The target is a protein-tyrosine-phosphatase from Butyrivibrio, or possibly one domain of it: MQASVDIHCHIMPGVDDGSRDMDTSLKMLEIAAREGITDVILTPHHKPLHHNVSVERNKIYTKRLNEAVRSAGIDIRLYSGNEIYYSDETQRQLEEGMICTLADSEYVLVEFHPTNPYRAISNAVYQIQGAGFIPIIAHVERYSDIVSHPAYVEELINKGCYIQVNALSVMGKYGFGIKLFVKKLLKNRLVHFVATDAHDTKRRAPYMADCRSYIQRKYGKDYADRIFYENPMSVIRGRII

The starting design is a 70-residue minibinder: DVMDFIEELAERLGMSDEEAEDLFEEFMDKLDEDPDDGREYVYNLSPEERQAFFEAFLKNDPEFFIAFFR

The site on the target is mostly helical, with G172, K173 and G175 in a loop. It offers nonpolar side chains such as F176 and L180, the ring of Y214, and many positive charges, including K179, K183, K184, K187, R217 and K218. Residues numbered above 70 are always the target's.

Structures and outcomes alike are computer predictions, with no laboratory measurement behind them. Each design is made from, and compared with, the best so far, called the incumbent. The first incumbent is the starting design, which cannot be placed on the target with confidence.

## Design 1: E21L, D29H, L31E

The prediction for E21L, D29H and L31E together is impaired binding. These substitutions remove two acids from helix 2 and put another in place of a leucine. Neither design has a reliable pose, so contacts cannot explain the result.

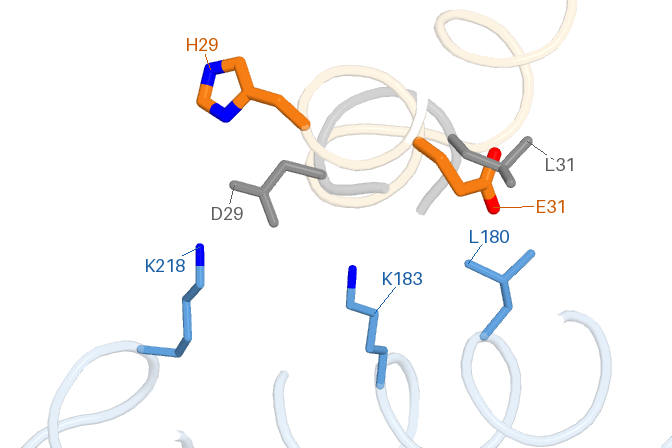
Binder substitutions L31E and D29H with target L180, K183 and K218; old side chains are gray, new ones orange and target residues blue. These views use one predicted model apiece and draw its polar contacts as dashes; some don't hold up in repeat predictions, and the text doesn't count them.

## Design 2: F24W

With F24W, predicted binding worsens. Tryptophan puts a larger ring on helix 2 and may fit less well, but the pose is too uncertain to show this.

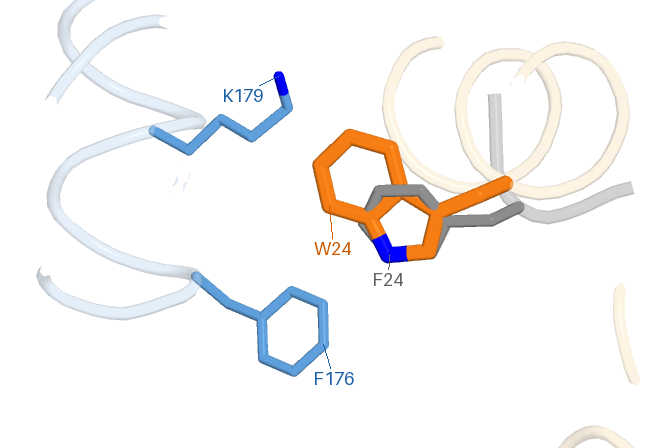
F24W with target F176 and K179.

## Design 3: N60H

N60H gives a binder predicted to be on par with the incumbent. The histidine, on helix 4, makes no consistent contact with the target and is not kept.

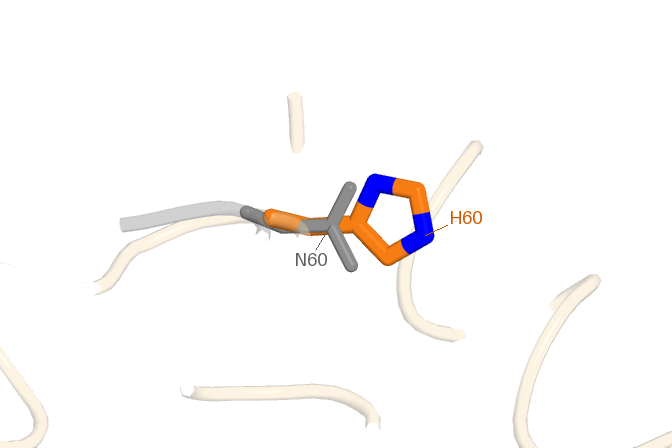
N60H, with no target residue close enough to draw.

## Design 4: E25D

The E25D variant is expected to bind about as strongly as the incumbent. This helix 2 side chain keeps its charge and shortens by one carbon. Placement remains uncertain, and E25 stays.

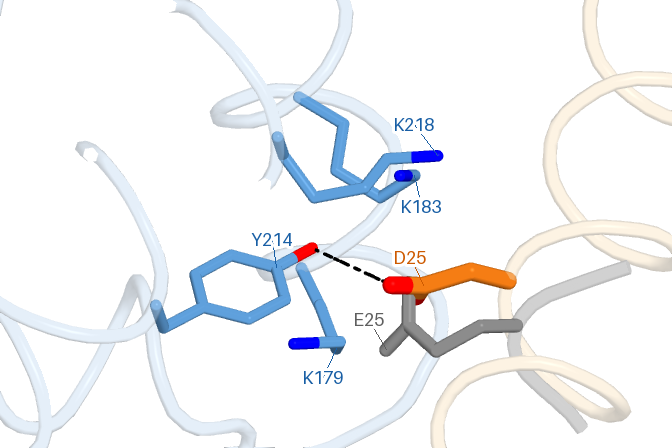
E25D with target K179, K183, Y214 and K218.

## Design 5: E21Q

For E21Q, the model predicts impaired binding. Neutralizing an acid on helix 2 may reduce attraction to this positive site, though there is no dependable pose to support that inference.

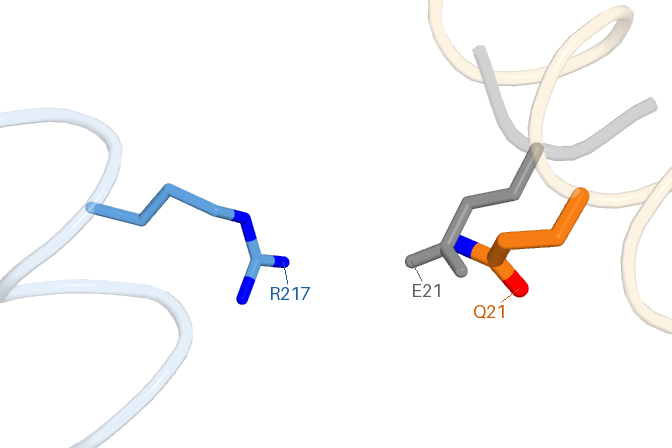
E21Q with target R217.

## Design 6: L31A

With L31A, computed binding holds. The alanine, on helix 2, rests against target L180, which suggests that a small side chain suffices here. The starting design remains the incumbent.

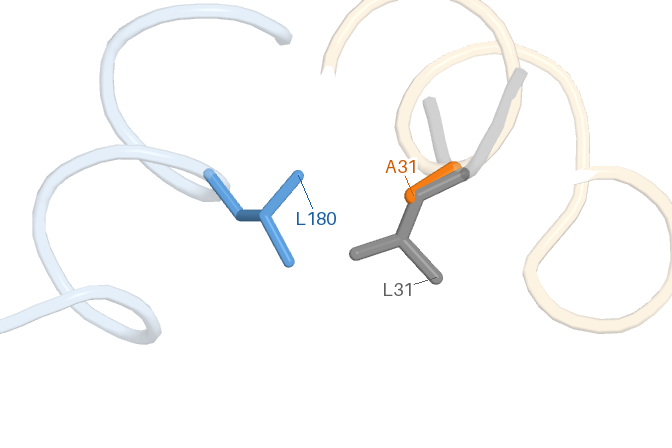
L31A with target L180.

## Design 7: F57I

F57I gives a binder predicted to be better than the incumbent. Where the pose was unresolved, I57 on helix 4 now lies against target F176. A smaller, branched side chain may accommodate that ring more easily than phenylalanine does. F57I is carried forward.

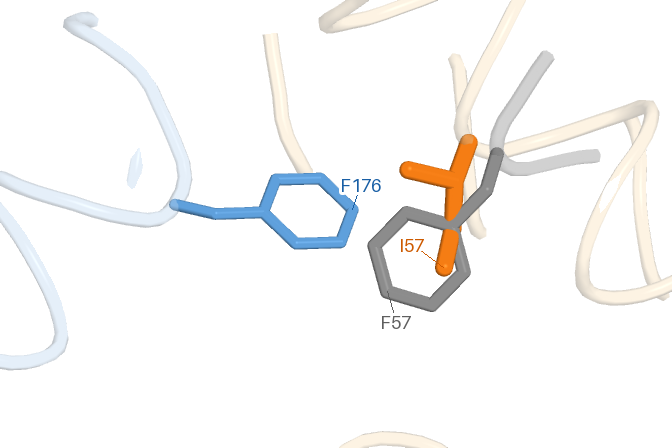
F57I with target F176.

## Design 8: D32V

The D32V variant is expected to bind far more strongly than the incumbent. D32, on helix 2, forms salt bridges with target K184 and K187. Valine instead packs against L180, K183 and K184, while the binder's neighboring E33 gains a salt bridge to K187.

Lysine has a long hydrocarbon stem beneath its charge, so a lysine-rich surface can welcome a nonpolar partner. Valine probably covers those stems and the leucine, with E33 taking over part of the charge pairing. This design becomes the incumbent.

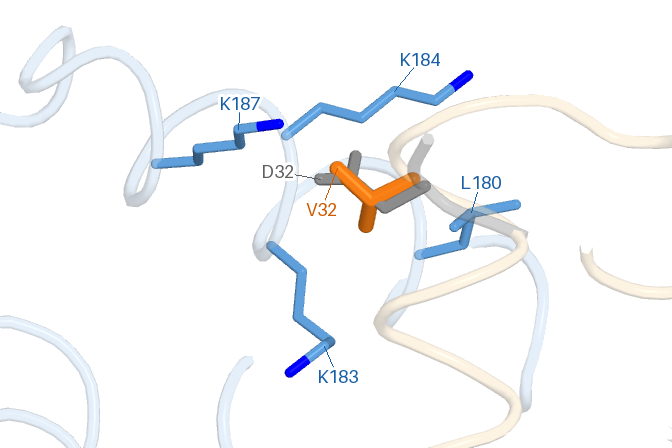
D32V with target L180, K183, K184 and K187.

## Design 9: E21K, E33Q, D61N

The prediction for E21K, E33Q and D61N is severely impaired binding. Position 21 loses its faint contact with target R217, and Q33 only grazes K187 where E33 makes a salt bridge. In a binder loop, N61 still touches F176 but lacks the hydrogen bond that D61 makes to its backbone. Losing negative charge beside a positive surface is a plausible cause, although no single substitution can be blamed.

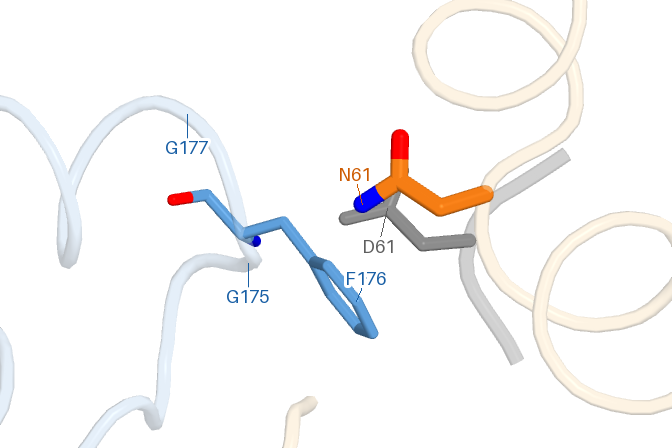
D61N with target G175, F176 and G177.

## Design 10: F27L, M28K, V32R

With F27L, M28K and V32R, all on helix 2, modelled binding worsens sharply. In the incumbent, F27 has no stable target contact, while M28 and V32 cover target L180 and nearby lysines. The variant cannot be placed reliably. Its new positive charges may be repelled by those lysines, but their effects are not separated from that of F27L.

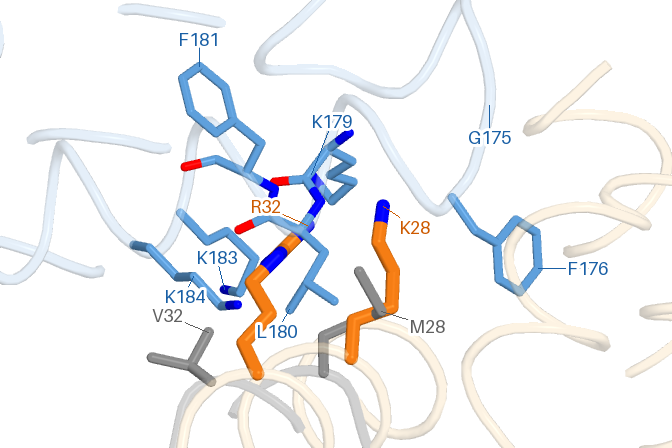
M28K and V32R laid onto the incumbent's pose, with target residues including K179, L180, K183 and K184.

## Design 11: D1S

D1S gives a binder expected to match the incumbent. At the start of the chain, serine keeps the packing against target K173 but gives up the salt bridge. That charge pair appears dispensable, perhaps because chain ends tend to be mobile and exposed to water. The incumbent is unchanged.

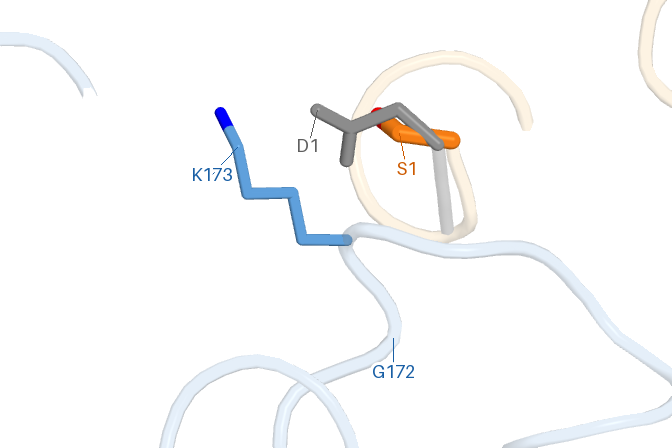
D1S with target G172 and K173.

## Design 12: M28V

The M28V variant is predicted to bind far less strongly than the incumbent. Methionine spans target K179, L180 and K183. Valine no longer reaches K179, and the binder's V32 also loses its contact with K183. Being nonpolar is evidently not enough here: the length and flexibility of methionine seem to matter.

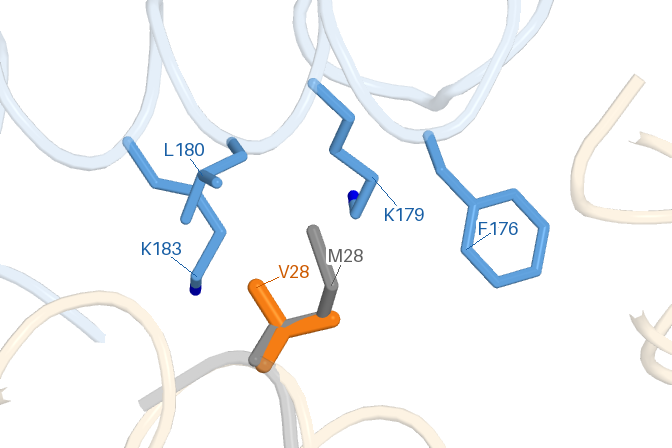
M28V with target F176, K179, L180 and K183.

## Design 13: K59V

For K59V, the model predicts essentially unaltered binding. Neither side chain at this helix 4 position engages the target consistently, which may be why removing a positive charge brings no gain. K59 stays.

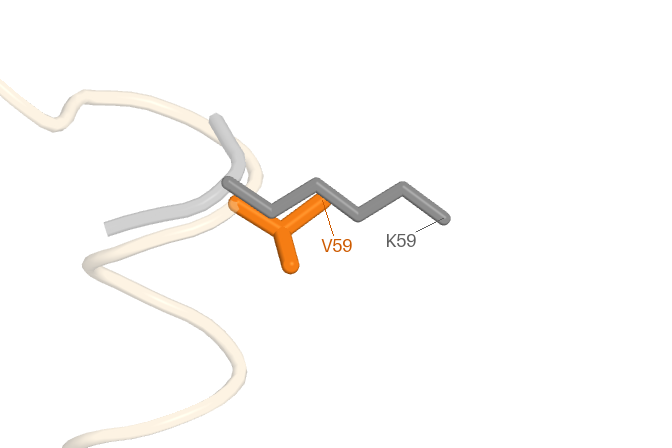
K59V, with no target residue near enough to show.

## Design 14: M28W, E33K, D61W

With M28W, E33K and D61W, predicted binding worsens greatly, and the pose becomes uncertain. Bulky rings replace both the methionine lying on target L180 and the aspartate bonded to the F176 backbone, while the partner of K187 reverses its charge. Any of these could contribute.

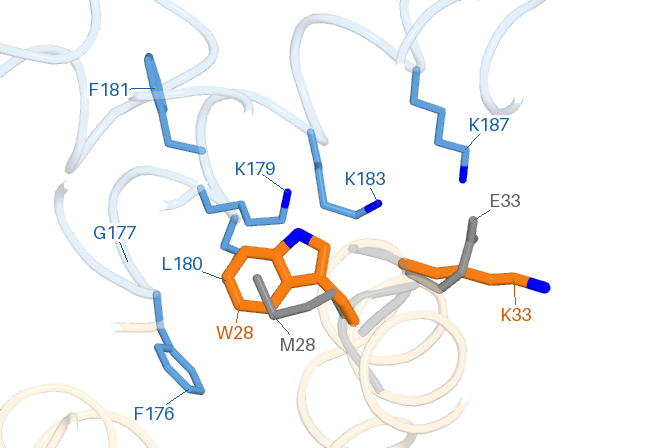
M28W and E33K laid onto the incumbent's pose, with target residues including K179, L180, K183 and K187.

## Design 15: L31F

L31F gives a binder predicted to be poorer than the incumbent. Both side chains pack against target L180, and the binder's F64 now does too, so the contacts do not explain the loss. Since alanine is tolerated here in the starting design, excess bulk is one possibility.

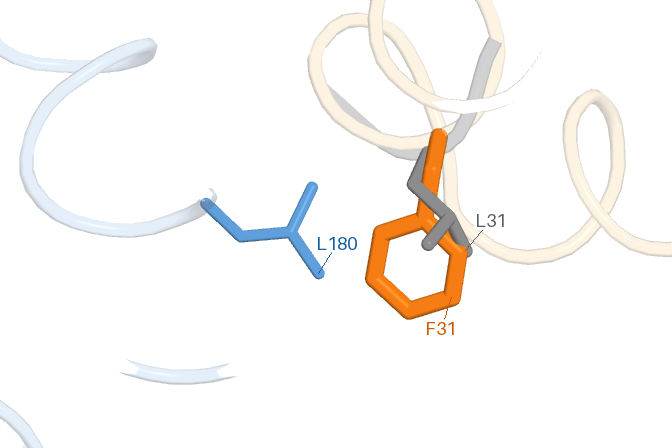
L31F with target L180.

## Design 16: F5L, D29Q, D61Y

The variant with F5L, D29Q and D61Y is expected to bind much less strongly than the incumbent, and it has no trustworthy pose. All three original residues touch the target: F5 on helix 1 packs against F176, D29 pairs with K183 and K218, and D61 bonds to the F176 backbone. The loss probably reflects disruption of these contacts, in unknown shares.

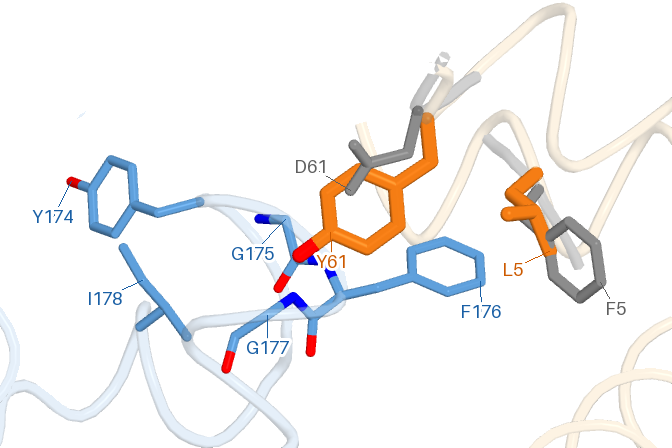
D61Y and F5L laid onto the incumbent's pose, with target Y174 through I178.

## Design 17: D1S, L31A, I57M

The prediction for D1S, L31A and I57M is improved binding. S1 touches target K173 without a salt bridge, A31 only brushes L180, and M57 retains the packing against F176. On helix 5, the binder's F64 gains a contact with G177.

Less bulk at 31 and more flexibility at 57 may let the binder settle closer. D1S and L31A are each neutral alone, but L31A is tested in a different background and I57M never alone, so the credit belongs to the combination. All three are kept.

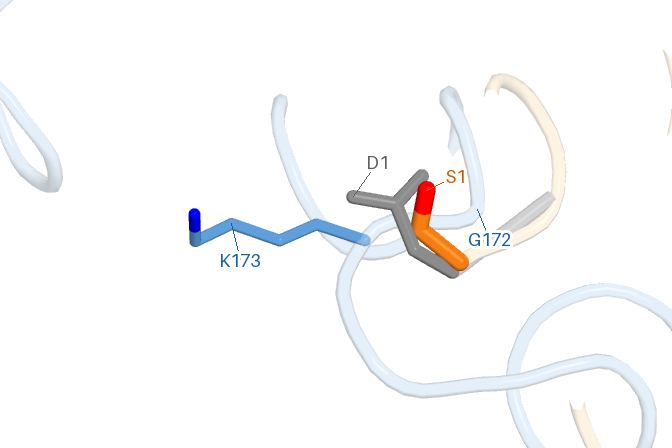
D1S with target G172 and K173.

## What the target wants

Design 17 is the best overall and is predicted to bind far better than the start. It carries D1S, L31A, D32V and F57M: SVMDFIEELAERLGMSDEEAEDLFEEFMDKAVEDPDDGREYVYNLSPEERQAFFEAMLKNDPEFFIAFFR

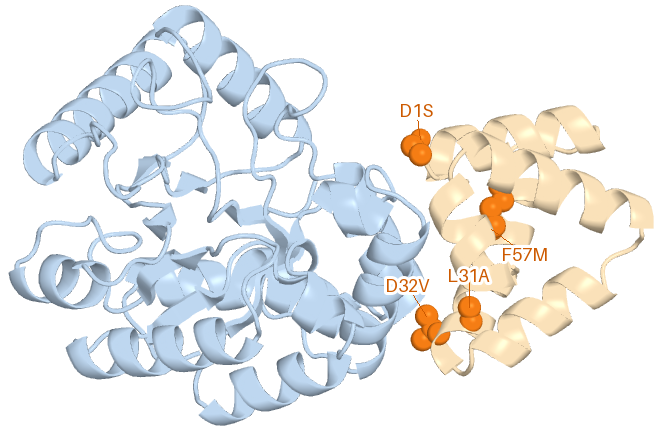
The final complex, with the target pale blue, the binder pale orange and side chains that differ from the start as orange spheres.

The predictions favor a nonpolar core bordered by acids. Binder V2, F5, F24, M57 and F64 gather around target F176, with D61 hydrogen-bonding to its backbone and the backbone of V2 bonding to that of G172. Position 57 appears to prefer a nonaromatic, nonpolar side chain. Along helix 2, a long, flexible methionine at 28 and a compact valine at 32 cover L180 and the adjacent lysines.

Around this core, binder E25 pairs with K179, K183 and K218 and hydrogen-bonds to Y214, D29 pairs with K183 and K218, and E33 pairs with K187. The case for acids at 29, 33 and 61 rests on contacts and combined substitutions only. Positions 1, 59 and 60 tolerate the changes tried.

The predictions argue against shortening M28, enlarging F24 or the side chain at 31, neutralizing E21, and probably against turning positive charges toward the site. They favor acids that meet the lysine tips, but at position 32 they strongly prefer nonpolar packing to salt bridges.